# Single replacements in a nanobody directed at transthyretin

The target is transthyretin from Mormyridae, with the sequence: MTRTALSLLAAITVLFCDATPEDYKTCPLMVKVLDAVSGLPASAVKLEAYRHTDNNWSLIQEGATDNTGEVHGLIEEKDFVPGLYKVVFQTKAYWKSKDQEAFHETAEVIFTAHGQGHRHYTLALLLSPYSYSTTAVVTNPQE

The starting nanobody, numbered sequentially along its chain like the target, is: EVQLVESGGGVVQPGGSLRLSCVASRISISSYNMAWYRQTPGNQRDWLATISSSGYPLYADSVKGRFTVSRDNAKNTVYLQMNSLRPEDTALYYCRDQSSRYWGQGTLVTVSS

Backbone model:
């Protein structure tokens, strides 16, 4: 590796100042929530993660987004089995805390995990009072 | 480096109350959301409550109505008032700077007859 390549790797690490490569390995399911009105992370958004078992949604974990709009530690690697998952974001309460009327009661992301082998997931959510959009970043922790 | 020191844990009977404190040093908490977690052996840490930098509280459903989070920025301190305690509330309790890098040593709460 040249000194230039090492400098680029260090710069990439600095861009993720609140996370290390080991944090990505230990955070198999993460969320990132952005506020489209302010252009800032959506902090203090309550959410609940579920796994579908026995024809019911079983609660895995509750959380709230931090100052960067993220929740880490929703599920541990050992518990992140293949299956159907749902993350419910309490978005109307978020907008109410900002004195904004909002349309949706919640935003929900429903997905099947590990259909083509074990993966890590970041669920990105962009919030507006009357709309939301979501996308997933899916990575292979073996690569 | 940032230090968070939890205190106020102890042994109480079911239905009892405790007030936990978390004193921060080497940062001002005024700009940060602050959170409480708890952990039992063999399990991950569970989120309980967050208080935003503006003082807006959020609670996990399991503790809503029983626990109250608050902050005193002048004392650089966050509080967790725990009422109507149950045996399942027995755990090691942590506060956290929501920048997510720092955990304190925790304070033990035991709820038993």
């Amino acid at each position: 590796m040249t000194r230039t390549a090492l400098s680029l790797l260090a710069a990439i690490t600095v861009l993720f100042c609140d996370a290390t490569p080991e944090d990505y390995k230990t955070c198999p399911l993460m969320v990132k929530v952005l506020d489209a009105v302010s252009g800032l992370p959506a902090s203090a958004v309550k959410l609940e993660a579920y796994r579908h078992t026995d024809n019911n949604w079983s609660l895995i974990q509750e959380g709230a987004t931090d100052n960067t709009g993220e929740v880490h530690g929703l599920i541990e690697e050992k518990d992140f089995v293949p299956g159907l998952y749902k993350v419910v974001f309490q978005t109307k309460a978020y907008w109410k805390s900002k004195d904004q009327e909002a349309f949706h009661e919640t935003a929900e992301v429903i997905f099947t995990a590990h259909g083509q082998g074990h993966r890590h997931y970041t669920l990105a959510l962009l919030l507006s009072p009357y709309s939301y959009s979501t996308t997933a970043v899916v990575t292979n922790p073996q690569e | 480096e940032v230090q968070l020191v939890e205190s106020g844990g102890g042994v109480v009977q079911p239905g009892g109350s405790l007030r936990l404190s978390c004193v921060a040093s080497r940062i001002s908490i005024s700009s940060y959301n602050m959170a409480w977690y708890r952990q039992t052996p063999g399990n991950q840490r569970d989120w309980l409550a967050t208080i935003s930098s503006s003082g807006y509280p959020l609670y996990a459903d399991s503790v809503k109505g029983r626990f109250t989070v608050s902050r005193d920025n002048a004392k650089n301190t966050v509080y967790l008032q725990m009422n109507s305690l149950r045996p399942e509330d027995t755990a090691l309790y942590y506060c956290r700077d929501q920048s997510s890098r720092y955990w304190g040593q925790g304070t033990l709460v035991t709820v038993s007859s």

All structures and binding outcomes described here come from computation, and none has been measured.

## The middle of CDR3

The first step is S100Q, in CDR3 of the binder. Relative to the reference, meaning the best design so far and here the starting sequence, it leaves the predicted association essentially unaltered. Neither Ser100 nor the longer Gln100 keeps a steady contact with the target. The position appears to accommodate a larger neutral, polar side chain without making use of it, and serine is retained.

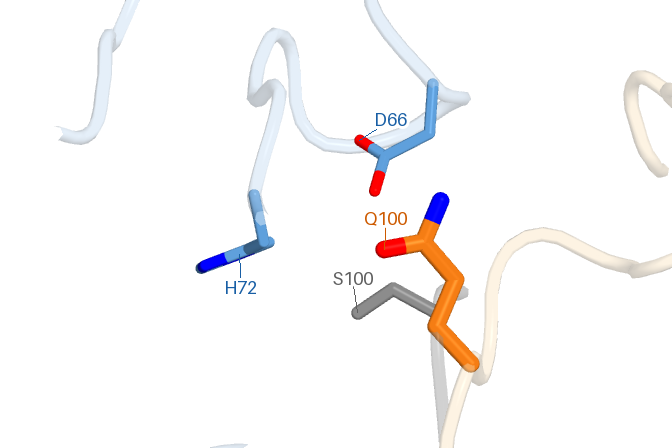
S100Q is shown with target Asp66 and His72, with the old side chain in gray, the new one in orange and the target's residues in blue. Each close-up shows one of several predicted models, with close polar atoms joined by dashes; the discussion ignores those that don't recur across predictions.

The next step is S99F, whose predicted effect on binding is a large reduction. Binder Ser99 has no stable partner on the target, yet with phenylalanine in its place the model cannot settle on a binding pose. The contacts do not explain this, although a bulky ring may be hard to fit beside the polar target segment around Asp66 and Asn67. Ser99 stays.

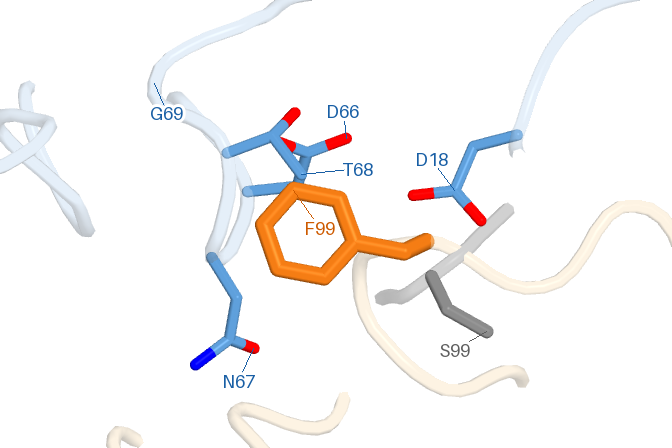
S99F is shown with target Asp66, Asn67 and Thr68.

## Contacts from CDR1 and CDR2

The variant N33G, in CDR1, is expected to bind far more loosely than the reference. Binder Asn33 rests against Asn67, in a target loop, and shares a backbone hydrogen bond with it. The glycine variant yields no reliable complex. Glycine removes the side chain and makes the backbone more flexible, and either change could undermine this contact, so the asparagine is kept.

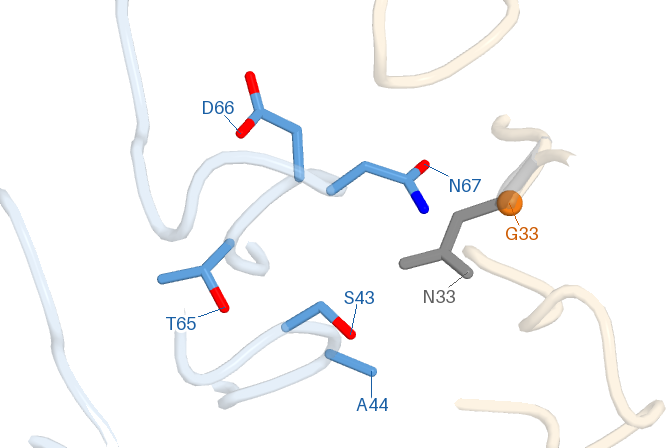
N33G is shown with target Ser43, Asp66 and Asn67.

If L58A is introduced into CDR2, the target is predicted to find the binder a much looser partner. Binder Leu58 lies against Ala44 on a target strand, whereas the alanine variant cannot be placed with confidence. Because the target's alanine offers only a methyl group, the binder probably has to supply the reach for this nonpolar contact. Leucine remains.

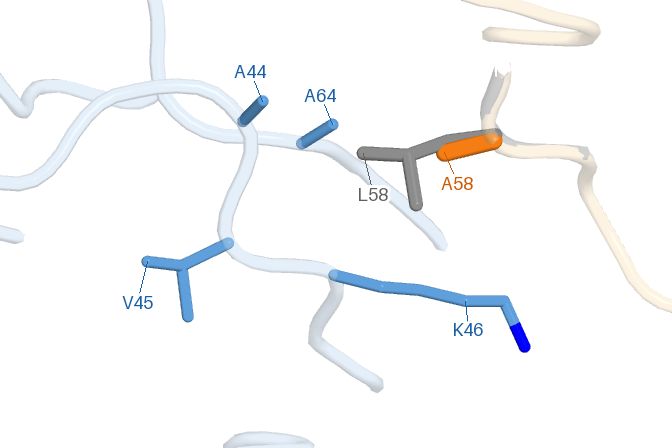
L58A is shown with target Ala44, Lys46 and Ala64.

## Positions 100 and 31

Relative to the reference, S100D greatly weakens the modelled association and is discarded. Ser100 has no persistent contact to lose, but the aspartate variant has no dependable pose. Since neutral glutamine is tolerated here, charge is the likelier cause. A carboxylate could be repelled by target Asp18 and Asp66 nearby.

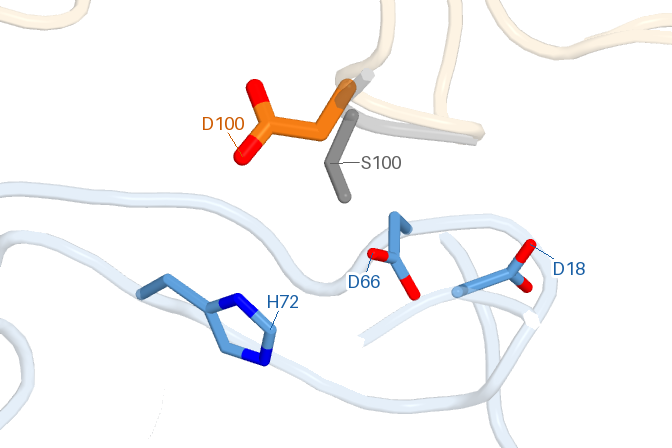
S100D is shown with target Asp18, Asp66 and His72.

The computed effect of S31T, in CDR1, is about neutral. Binder Ser31 only grazes target Asn67, while Thr31 makes a backbone hydrogen bond with it. The pose also shifts, bringing binder Gln39 against target Phe16. These additions yield no clear advantage, which shows that new contacts need not mean a better prediction. The replacement is not carried forward.

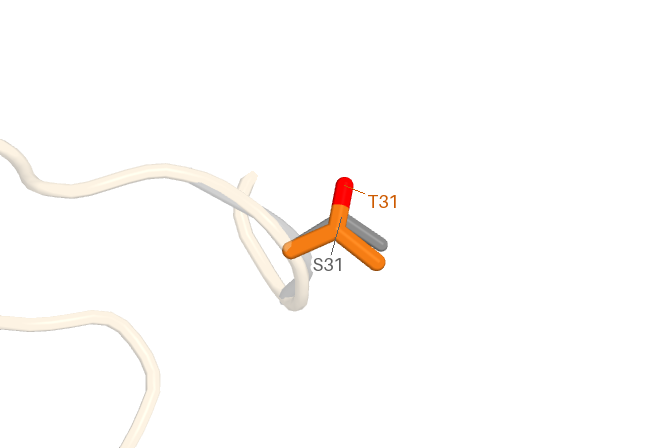
S31T is shown with no target residue close enough to be drawn.

## CDR3 beside the target's aspartates

The variant R101E is expected to be a far looser binder than the reference. Binder Arg101 makes only marginal contact with Asp18, in a target loop, and the glutamate variant has no well-defined pose. Reversing the charge beside an aspartate plausibly turns a weak attraction into repulsion, though loss of the arginine side chain may matter in itself. Arg101 is retained.

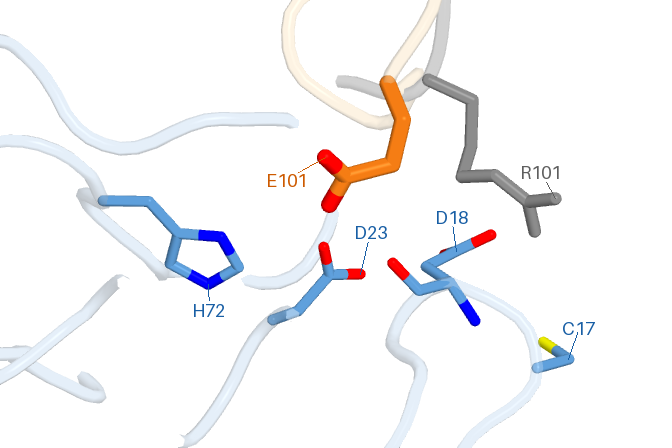
R101E is shown with target Asp18 and Asp23.

With S99D, the target is predicted to find the binder a much looser partner. Ser99 again has no lasting contact to give up, and the aspartate variant produces no convincing complex. Repulsion from target Asp66 is possible, but charge cannot account for the similar result with phenylalanine. The simplest inference is that this position prefers a small, uncharged residue, and serine is kept.

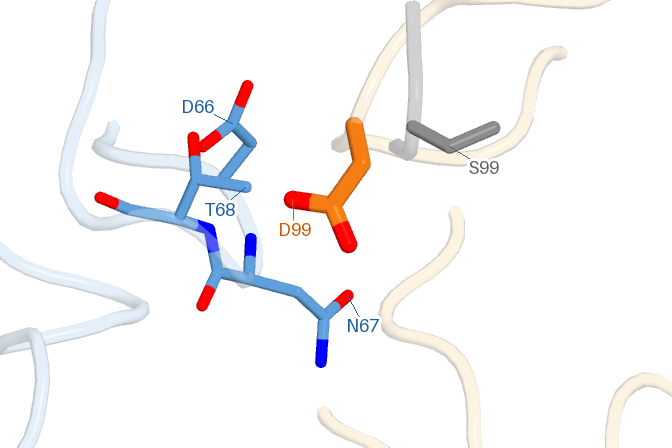
S99D is shown with target Asp66, Asn67 and Thr68.

Relative to the reference, R101A sharply weakens the predicted association and is also set aside. The faint contact of binder Arg101 with target Asp18 gives way to an uncertain pose. Alanine adds no negative charge, so repulsion cannot be the whole explanation at this position. A large side chain may contribute more here than its sparse contacts suggest.

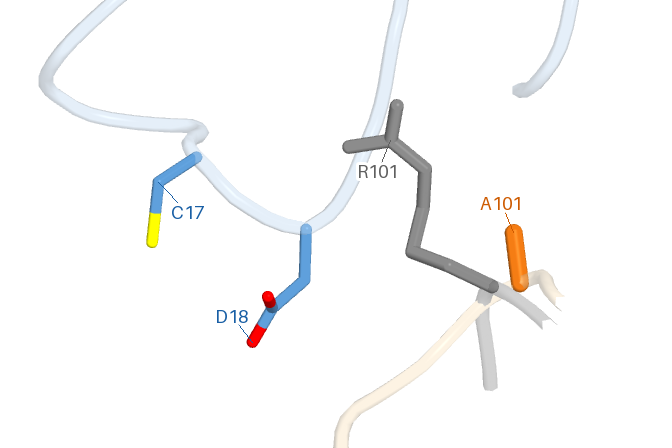
R101A is shown with target Cys17 and Asp18.

## Around target Asn67

The predicted effect of Y32T, in CDR1, is an improvement, and this variant becomes the reference. Binder Tyr32 only brushes target Asn67, whereas Thr32 forms a hydrogen bond with it. The pose shifts, and binder Asn33 and Ser99 also gain hydrogen bonds to Asn67.

An asparagine amide can both donate and accept hydrogen bonds, which suits it to a cluster of small polar partners. Exchanging the ring for a short hydroxyl-bearing side chain probably lets CDR1 and CDR3 close around it together.

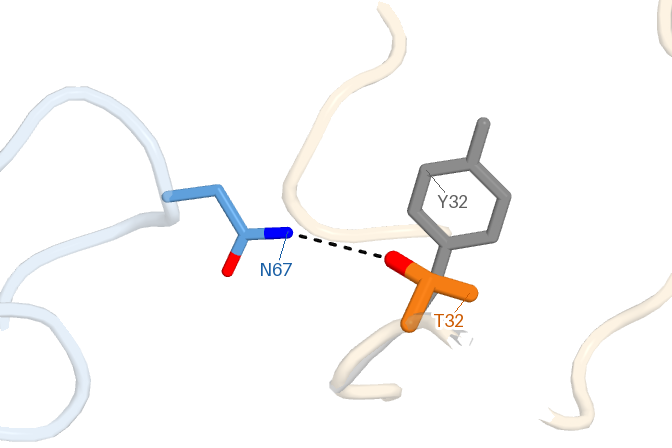
Y32T is shown with target Asn67.

## CDR2 against the target's strands

The variant L58Y is expected to bind far more loosely than the new reference. Binder Leu58 now lies against both Ala44 and Lys46 of the target, but with tyrosine no credible pose emerges. As both a smaller and a larger residue fare badly, the site seems to call for the size and shape of leucine, which is kept.

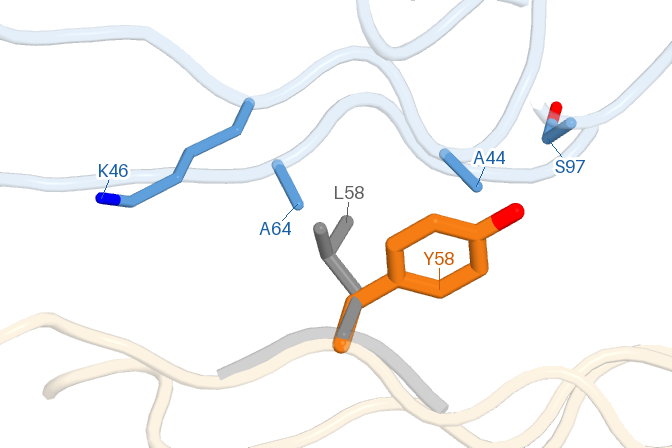
L58Y is shown with target Ala44, Lys46 and Ala64.

If T50V is built into CDR2, the modelled binder becomes a much looser partner for the target. Binder Thr50 and Val50 both make only glancing contact with target Ala44 and Ala64. However, the pose shifts, and binder Ser99 loses its hydrogen bond to target Asn67. Valine resembles threonine in shape but lacks its hydroxyl, which may help to hold the binder in register. The local contacts do not settle the cause, and Thr50 stays.

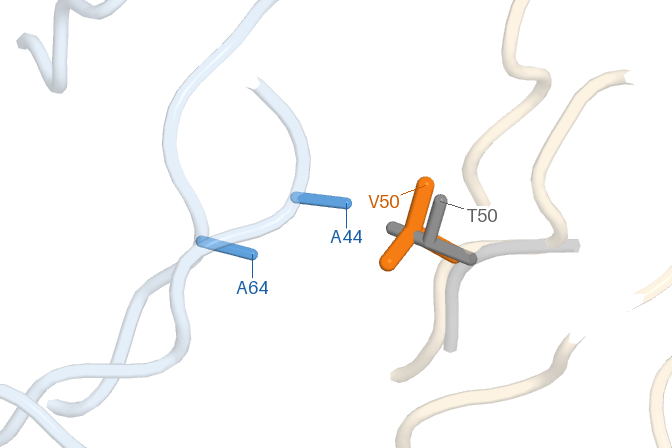
T50V is shown with target Ala44 and Ala64.

## CDR3 along target residues 19 to 24

Relative to the reference, R101Y strengthens the predicted association, and it is carried forward alongside Y32T. In the pose adopted with Thr32, binder Arg101 merely skims target Ala19, Thr20 and Pro21. Tyr101 instead packs against Pro21 and Tyr24, in a helical stretch of the target. Elsewhere, binder Arg96 gains a hydrogen bond to target Tyr24 and a salt bridge with target Asp66, while binder Gln44 loses its backbone hydrogen bond to target Glu76.

Aromatic rings stack well against proline and against one another, so tyrosine plausibly suits this surface better than flexible arginine does. The result also shows that position 101 does not need a positive charge.

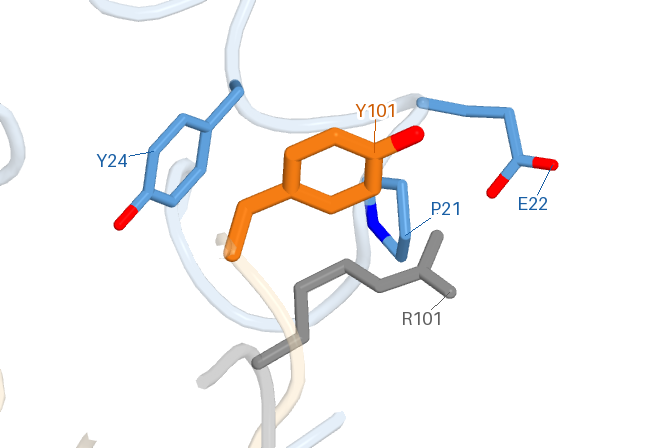
R101Y is shown with target Pro21, Glu22 and Tyr24.

## Polar and aromatic contacts in CDR3 and CDR2

The computed effect of Q98E, in CDR3, is a large reduction in binding. Binder Gln98 lies against target Asp66 and Asn67, and its backbone is hydrogen-bonded to that of Asn67. The glutamate variant has no reliable pose. The two side chains are almost the same size, so the likely problem is a negative charge placed directly beside Asp66. Glutamine is retained.

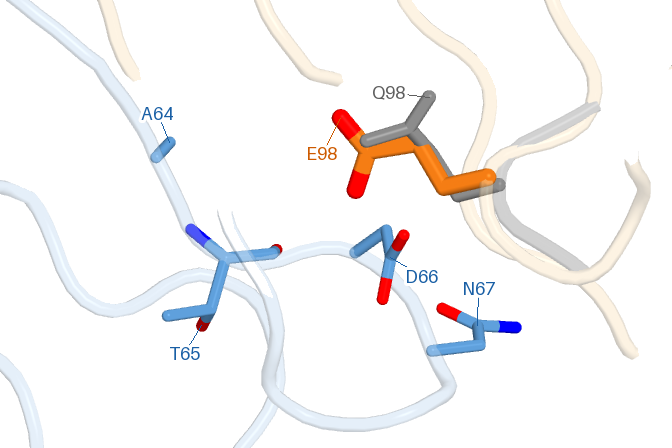
Q98E is shown with target Asp66 and Asn67.

The variant Y56W, in CDR2, is expected to be far looser than the reference and is not kept. Binder Tyr56 rests on Ser97 in a target helix, whereas the tryptophan variant cannot be docked with confidence. The larger ring system may not fit, or the hydroxyl may be missed, and this step cannot distinguish the two.

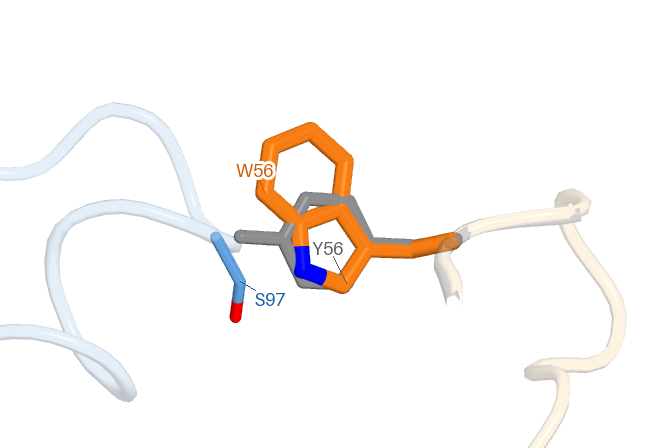
Y56W is shown with target Ser97.

With Y101F, the target is predicted to find the binder a much looser partner, so Tyr101 stays. Tyrosine packs against target Pro21 and Tyr24, but phenylalanine gives no dependable complex despite keeping the ring. The hydroxyl therefore appears to matter, although it has no identified hydrogen bond to the target. One reading consistent with all the variants here is that the site prefers a long side chain ending in a hydrogen-bond donor, as in arginine and tyrosine.

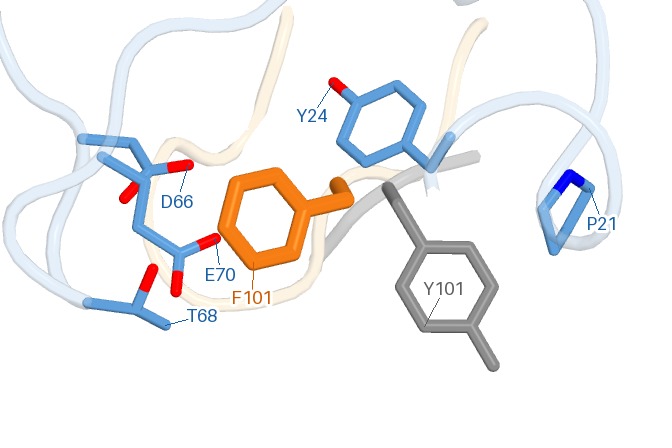
Y101F is shown with target Pro21, Tyr24 and Asp66.

## What the target asks of a binder

The best design overall is Y32T/R101Y. It is predicted to bind far better than the starting nanobody, and its interface is modelled with confidence.

Its sequence is: EVQLVESGGGVVQPGGSLRLSCVASRISISSTNMAWYRQTPGNQRDWLATISSSGYPLYADSVKGRFTVSRDNAKNTVYLQMNSLRPEDTALYYCRDQSSYYWGQGTLVTVSS

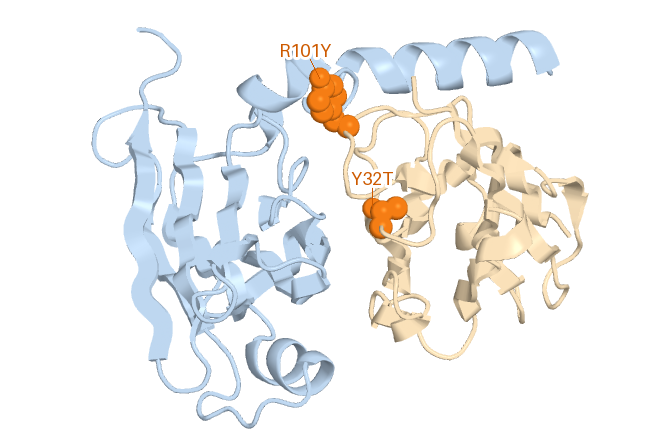
The whole final complex is shown with the target in pale blue, the binder in pale orange and the Y32T/R101Y side chains as orange spheres.

The predictions favor small or medium-sized neutral, polar side chains around target Asn67. Binder Thr32, Asn33 and Ser99 form hydrogen bonds to it, Asn33 also bonds to target Ser43, and Gln98 lies along Asp66 and Asn67. At target Pro21 and Tyr24 they favor tyrosine at binder position 101, with Arg96 linking Tyr24 to Asp66. In CDR2 they favor keeping Leu58 against target Ala44 and Lys46, Tyr56 against target Ser97, and threonine at position 50.

The framework also carries part of the modelled interface, although no step varies it. Binder Trp47 covers target Lys46 and the strand from Glu62 to Ala64, and Gln44 lies against target Phe16 and Glu76. Binder Arg45 and Asp61 form salt bridges with target Asp18 and Lys46, respectively.

Above all, the predictions disfavor acidic residues at binder positions 98 to 101, near the target's aspartates. They also argue against bulk at 99, truncation at 33, 58 or 101, larger aromatic residues at 56 or 58, and removal of the hydroxyl from Thr50 or Tyr101. Only positions 31 and 100 accept a replacement with little predicted effect, in each case a neutral, polar one.